User: What chemical problem does this site on muconolactone D-isomerase pose for a nanobody?

Target: MREFLVEITTTVPEGTDPAEVDRRRAAEAVRAAELAAAGNLVRLWRPVGELRSIGVWRAADEAELHEKVLGTLPLRPWMTPTVTPLESHPNDPARVDGSR

Starting nanobody: DVQLVESGGGLVQAGGSLRLSCAASGFTFRYDWVYWGRQAPGKGREWVSDINVDGSIAYYASSVKGRFTISRDNAKNTLYLQMNNLKPEDTALYYCVKPQRRNGRPISVWGQGTQVTVSS

This is the structural model for those sequences.
């Protein structure tokens, strides 16, 4: 699996029923937990003082990331994701061997 | 440039049907999102429906649920809205909307819209 830095801002469309927003956010939490259990969502943060998310995601490639991972999130229609492919840095403290 | 071109609107009697199309260009449609909105004269904008990228999960405003069906054709870069059992309160300018980012800020790109008029 490849890793990606994904930055997401979510904008609720004007005139959306607040109850629908609440239902979508609840469904989002459920789907995010499923993706974490499947190994697709590794870490997720919110920058201090900002209303966006930053996360580490895994998929076979960028097409799968968009279509089968991010595209399955209930809030995806309202998101503007930015995706940066990642590779291991030589000084990454999480490295487990010399293969990198 | 992102372009969204709606079609399929018209005048129809209550109980009738129309099918709207939104032809999209200037982005990778199968990775990204376009949703349907509408605006009646003198009223605010209203989100109507959206659908996930592979077309398997759709969402609807409560006012149209059971009457409208959204679909997408990723090979043709087109979003559809099948509208059945139309009511006078469905009279509006219907447009597709694409969220995107400009200079780090979220913005929306709007199509010109297609007019739907439902007479009683």
């Amino acid at each position: 699996m490849r890793e990606f830095l994904v930055e997401i801002t979510t904008t609720v469309p004007e005139g959306t029923d607040p109850a629908e927003v609440d239902r979508r956010r609840a469904a989002e939490a459920v789907r995010a937990a499923e993706l974490a259990a499947a190994g697709n969502l590794v870490r997720l943060w919110r920058p201090v003082g900002e209303l966006r998310s930053i996360g580490v995601w895994r998929a076979a490639d960028e097409a799968e990331l968009h279509e089968k991972v991010l595209g399955t999130l209930p809030l995806r229609p309202w998101m503007t994701p930015t995706v940066t492919p990642l590779e291991s840095h030589p000084n990454d403290p999480a490295r487990v061997d010399g293969s990198r | 440039d992102v372009q969204l071109v709606e079609s399929g609107g018209g005048l129809v009697q209550a109980g009738g049907s129309l099918r709207l199309s939104c032809a999209a260009s200037g982005f990778t449609f199968r990775y990204d999102w376009v949703y349907w909105g509408r605006q009646a004269p003198g009223k605010g904008r209203e989100w109507v429906s959206d659908i996930n990228v592979d077309g398997s999960i759709a969402y609807y405003a409560s006012s149209v649920k059971g009457r409208f069906t959204i679909s997408r054709d990723n090979a043709k870069n087109t979003l559809y809205l099948q509208m059945n059992n139309l009511k006078p309160e469905d009279t509006a300018l219907y447009y597709c909307v694409k969220p995107q980012r400009r200079n780090g800020r979220p913005i929306s790109v709007w199509g010109q819209g297609t007019q739907v008029t439902v007479s009683s």

Reply: The site spans helices, loops and strands, mixing charged side chains with prolines and exposed backbone. A binder must cover the nonpolar patches while compensating polar groups for the water they lose. All structures and outcomes here are computed, so experiments might show otherwise.

User: The first candidate is Y31H. Binder Y31 rests against target A63, H66 and E67, and its backbone hydrogen-bonds to target R76. Is predicted binding stronger or weaker?

Reply: Weaker, with no reliable bound arrangement. The smaller, more polar histidine probably covers that helix less well, so tyrosine stays.

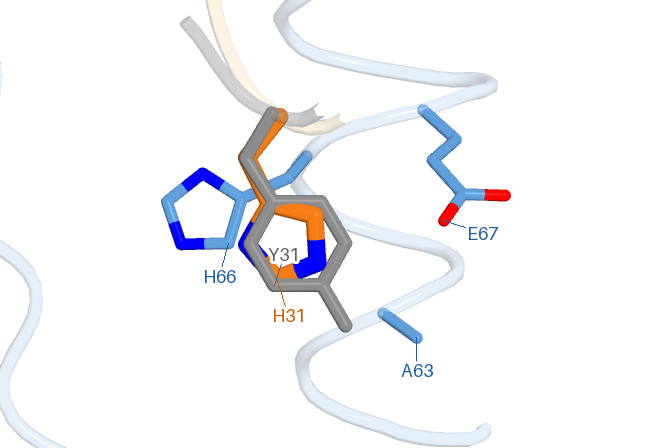
Y31H beside target A63, H66 and E67, with the old side chain gray, the new one orange and target residues blue. Throughout, dashed lines are the polar contacts of just the one model drawn; the text goes by what most predictions agree on, which may be fewer bonds.

User: Binder P99 grazes target P77, M79 and T80. Is binding preserved, improved or reduced following P99N?

Reply: Improved in the prediction, so the swap carries forward. Asparagine also brushes target T11 and W78, and binder R101 gains a hydrogen bond to target T82. Removing proline's constraint may let the CDR3 loop settle better.

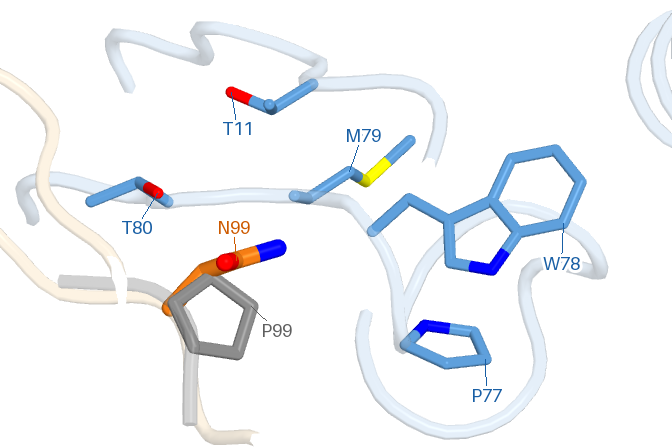
P99N beside target T11, P77, W78, M79 and T80.

User: Binder R102 has no lasting target contact. Could R102S cost some grip?

Reply: No, the modelled grip stays as before. Serine finds no partner either, and binder W47 loses contact with target W78 at no evident cost. Arginine stays.

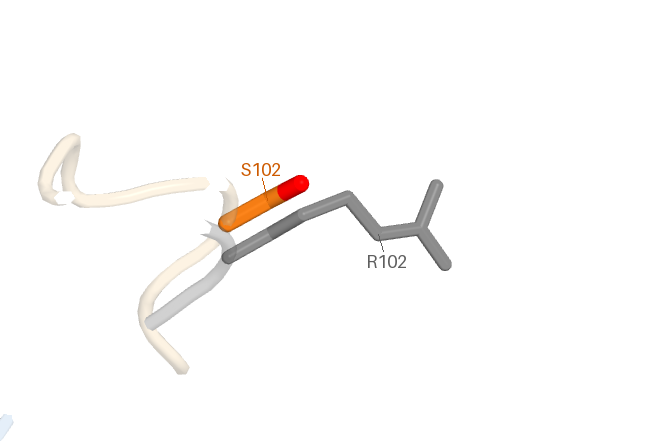
R102S, with no target residue close enough to draw.

User: Binder R101 lies against target T80 and hydrogen-bonds to its backbone and to target T9 and T82. Would skipping R101E mean missing a better binder?

Reply: No, it is predicted to bind about the same and is not adopted. Glutamate only skims target T80 and T82. Binder R30 gains packing against target E67, while binder D50 loses its hydrogen bond to target W78. Arginine's bonds seem to offer little net benefit.

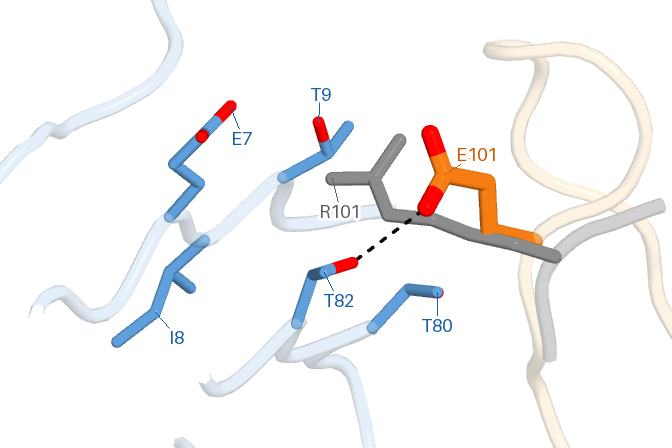
R101E beside target T9, T80 and T82.

User: Imagine Y31P, D50F and R101K together. Binder Y31 and R101 sit as described, while binder D50 forms a salt bridge with target R24, touches P77 and hydrogen-bonds to W78. How would affinity compare with the best design so far?

Reply: Predicted affinity is far lower, with no dependable pose, so none is kept. Losing the aromatic ring or the salt bridge could be responsible, but this candidate cannot separate the swaps.

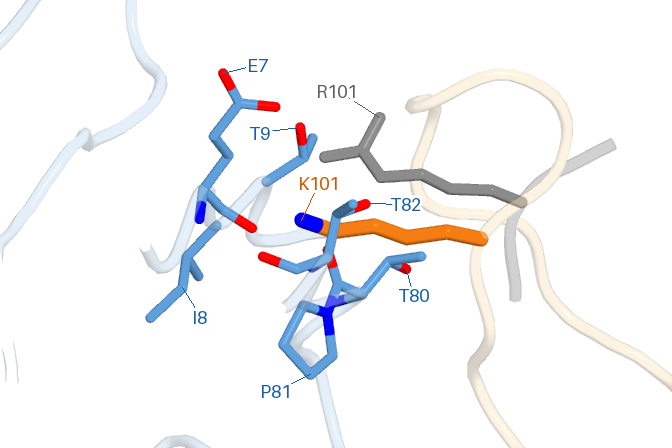
R101K, with the variant laid onto the earlier design's pose, near target T9, T80 and T82.

User: Binder W33 lies against target G71, R76 and P77. Stronger or weaker with W33E?

Reply: Weaker by prediction, and its placement is uncertain. A carboxylate is probably a poor substitute for a nonpolar surface here, even near an arginine. The swap is discarded.

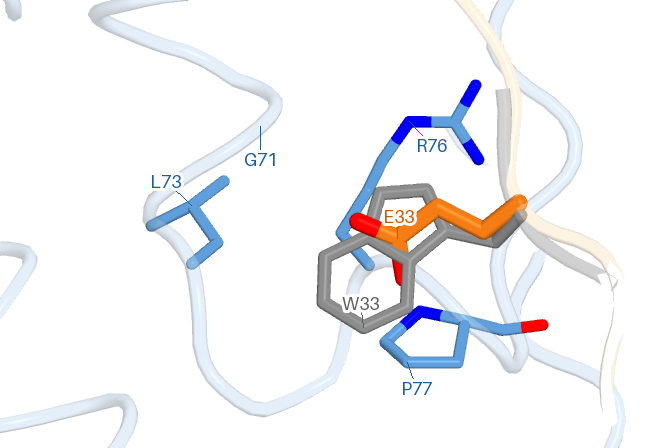
W33E beside target G71, L73, R76 and P77.

User: Binder N52, in CDR2, just reaches target G71. Does N52L preserve, improve or reduce binding?

Reply: It improves predicted binding and joins P99N. Leucine settles against target T72 and P77, plausibly burying surface that asparagine leaves uncovered.

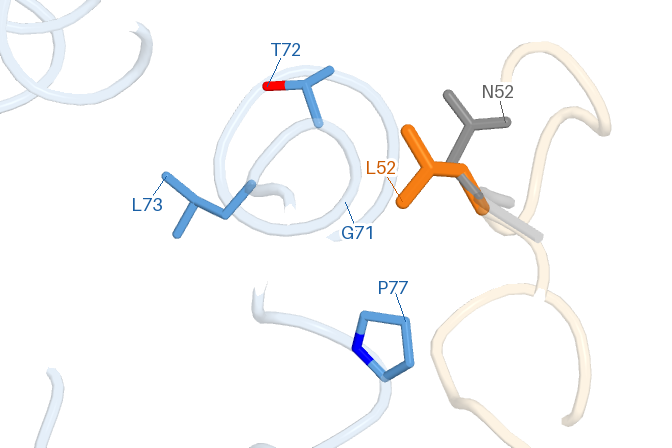
N52L beside target G71, T72, L73 and P77.

User: Binder W33 still covers target G71, R76 and P77. Could W33M loosen the grip?

Reply: No, the computed grip tightens, and methionine is kept. It retains target R76 and P77, while binder V53 gains contact with target E67. A flexible nonpolar chain may fit better than the bulky ring, without glutamate's cost of burying a charge.

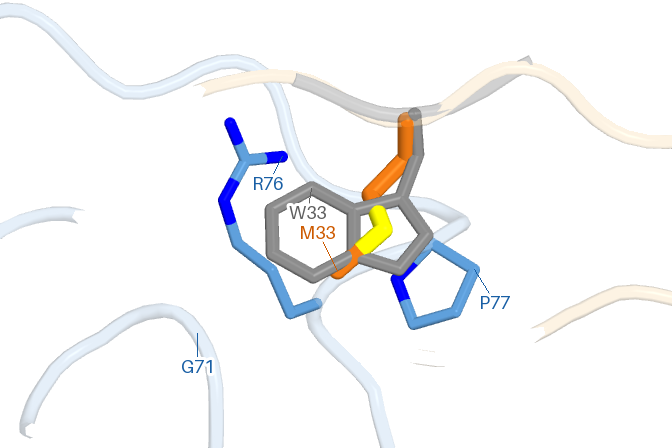
W33M beside target G71, R76 and P77.

User: Consider M33Y, L52N and N103G together. Binder M33 touches target R76 and P77, binder L52 touches target T72 and P77, and binder N103 has no steady partner. Would dropping this candidate forfeit a better binder?

Reply: No, drop it, since expected binding declines. Tyrosine keeps methionine's partners and hydrogen-bonds to the target G71 backbone, but binder N52 and G103 make no lasting contact. Binder Y31 also loses its hold on target A63, H66 and R76. These losses may outweigh the new bond, though no single swap can be blamed from this result.

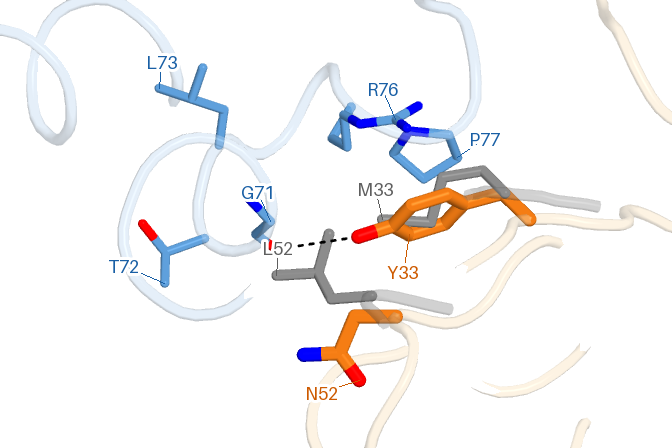
M33Y and L52N beside target G71, T72, R76 and P77.

User: Binder S108 has no stable target contact. If only S108P distinguishes a candidate from the best design so far, how does affinity compare?

Reply: Predicted affinity is comparable, so serine stays. Proline makes no stable contact either. Binder R30 and P106 gain packing against target E67 and T80 respectively, without apparent benefit.

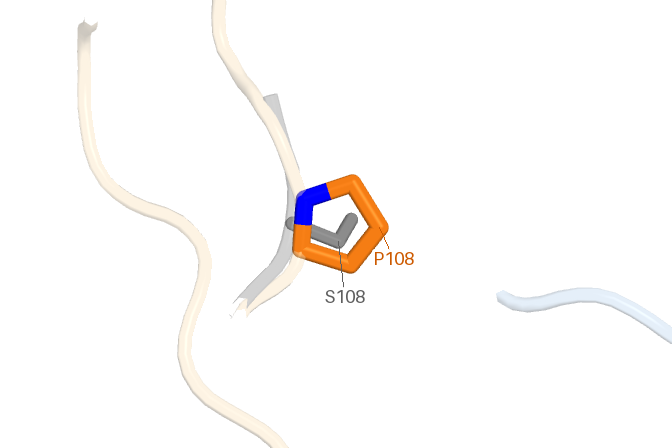
S108P, with no target residue near enough to show.

User: Binder L52 sits against target T72 and P77. Which word fits L52N alone, stronger or weaker?

Reply: Weaker in the model, so leucine stays. Asparagine merely grazes target G71, and added contact between binder R30 and target E67 does not compensate. This suggests that leucine's packing matters with either tryptophan or methionine at binder position 33.

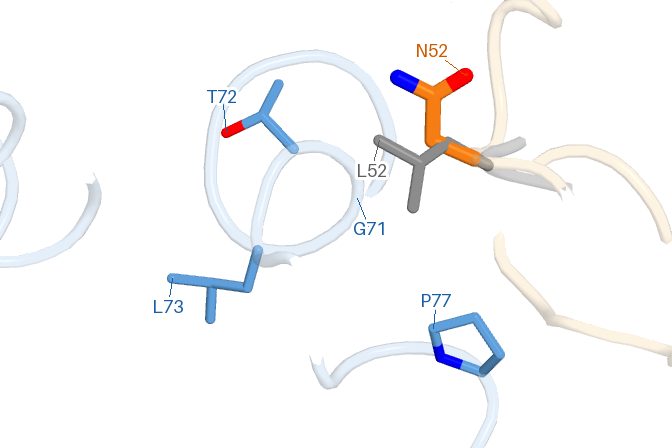
L52N beside target G71, T72, L73 and P77.

User: Binder Y31 covers target A63, H66 and E67, binder D32 pairs with target R76, and binder Y59 rests on target R24 and P74. Is binding preserved, improved or reduced by Y31L, D32E and Y59L together?

Reply: Greatly reduced in the prediction, with no trustworthy pose, so all are discarded. Removing aromatic rings and lengthening a salt-bridging side chain could each hurt, but their shares are unknown.

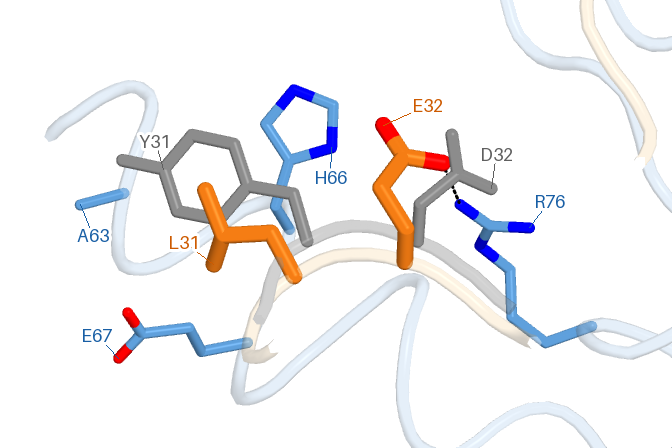
Y31L and D32E beside target A63, H66, E67 and R76.

User: Binder P106 leans on target T9. Could P106N cost any grip?

Reply: No, the predicted grip is about unchanged, and proline stays. Asparagine touches and hydrogen-bonds to target T9, while binder R101 loses its bonds to target T9 and T82 and its packing against T80. Gain and loss may cancel.

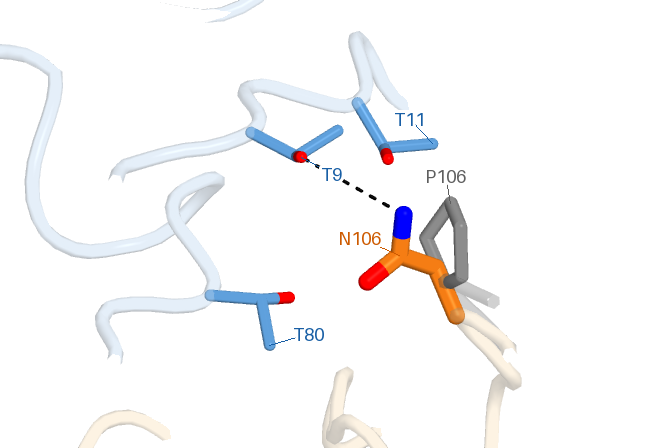
P106N beside target T9, T11 and T80.

User: Binder Y59 lies over target R24 and P74. Would leaving out Y59W mean missing a better binder?

Reply: No, modelled binding is about equal, so tyrosine remains. Tryptophan meets the same residues, suggesting that the larger ring fits but adds little.

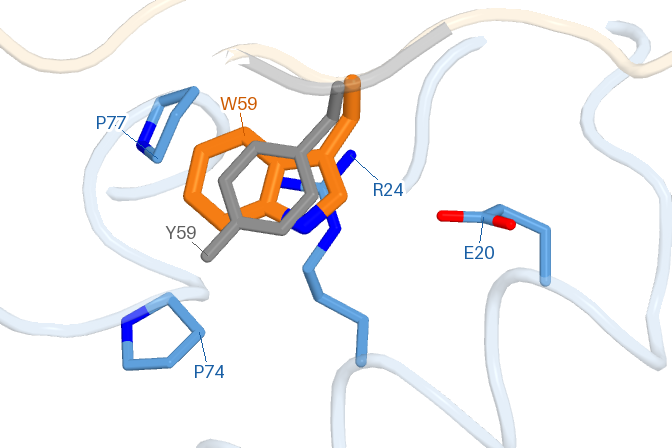
Y59W beside target E20, R24, P74 and P77.

User: Binder D50 pairs with target R24, touches P77 and hydrogen-bonds to W78. Picture D50M as the only change. How does affinity compare?

Reply: Computed affinity is far lower, and no convincing pose emerges. Methionine cannot form the salt bridge and accepts hydrogen bonds poorly, probably leaving the target's polar groups unsatisfied. Aspartate stays.

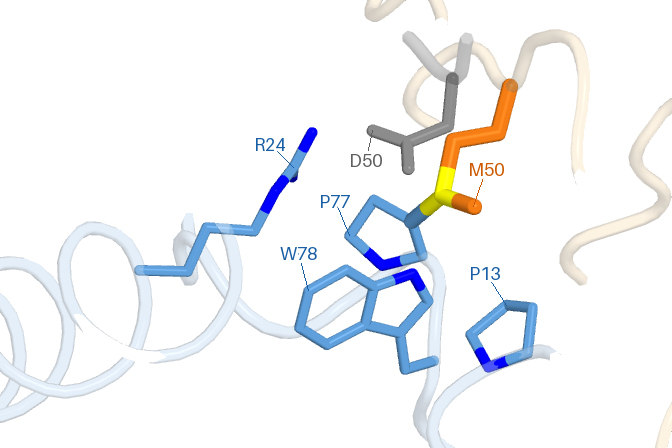
D50M beside target P13, R24, P77 and W78.

User: Binder V53 touches target E67 and G71, binder Q100 brushes target T80, and binder R101 bonds to target T9, T80 and T82. Stronger or weaker with V53I, Q100S and R101L?

Reply: Stronger by prediction, so all carry forward. Isoleucine touches target G71, serine's backbone hydrogen-bonds to target T80, and leucine rests against that threonine. Binder N99 gains hydrogen bonds to the backbone of target T11 and W78, and binder W47 bonds backbone to backbone with target G15. The nanobody may seat more snugly, but no swap earns individual credit.

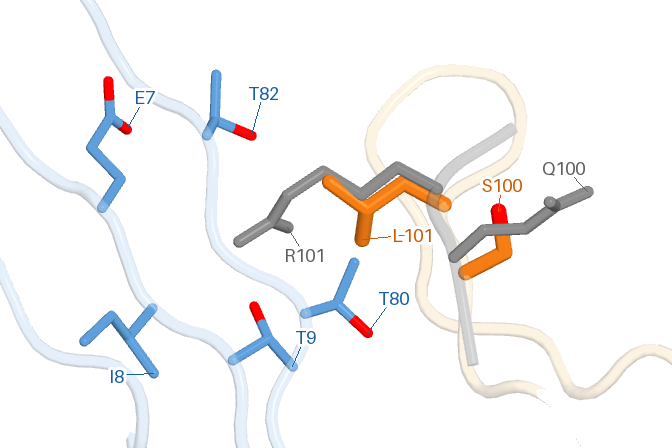
R101L and Q100S beside target T9, T80 and T82.

User: Which design is best overall?

Reply: The one carrying W33M, N52L, V53I, P99N, Q100S and R101L. It is predicted to bind far better than the starting nanobody, with a confidently modelled interface.

Final sequence: DVQLVESGGGLVQAGGSLRLSCAASGFTFRYDMVYWGRQAPGKGREWVSDILIDGSIAYYASSVKGRFTISRDNAKNTLYLQMNNLKPEDTALYYCVKNSLRNGRPISVWGQGTQVTVSS

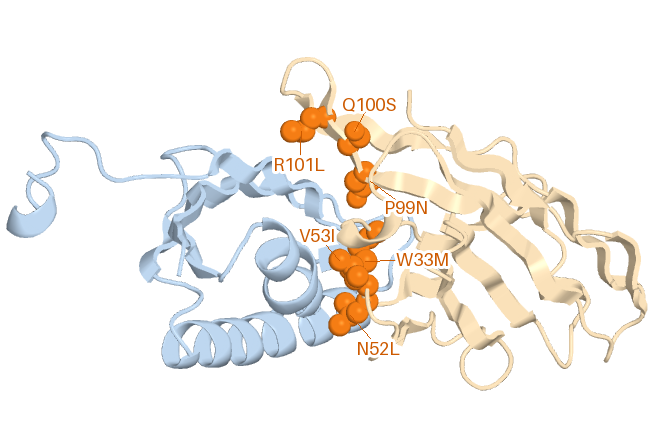
The whole final complex, with the target pale blue, the binder pale orange and side chains that differ from the start as orange spheres.

User: What does this target want from a binder?

Reply: The predictions favor nonpolar packing around target P77, flanked by matched charges. On the binder, that means methionine at 33, leucine at 52 and aspartate at 50, the last facing target R24 and W78. They also favor binder Y31 against the target helix bearing H66 and E67. Binder D32 pairs with target R76, though it is never changed alone, and either tyrosine or tryptophan suits binder position 59.

In CDR3, they favor asparagine over proline at 99 and, apparently, backbone hydrogen bonding around target T80, with no need for a positive charge at binder position 101. The binder swaps to avoid are histidine at 31, glutamate at 33, asparagine at 52 and, above all, a nonpolar replacement for the aspartate at 50.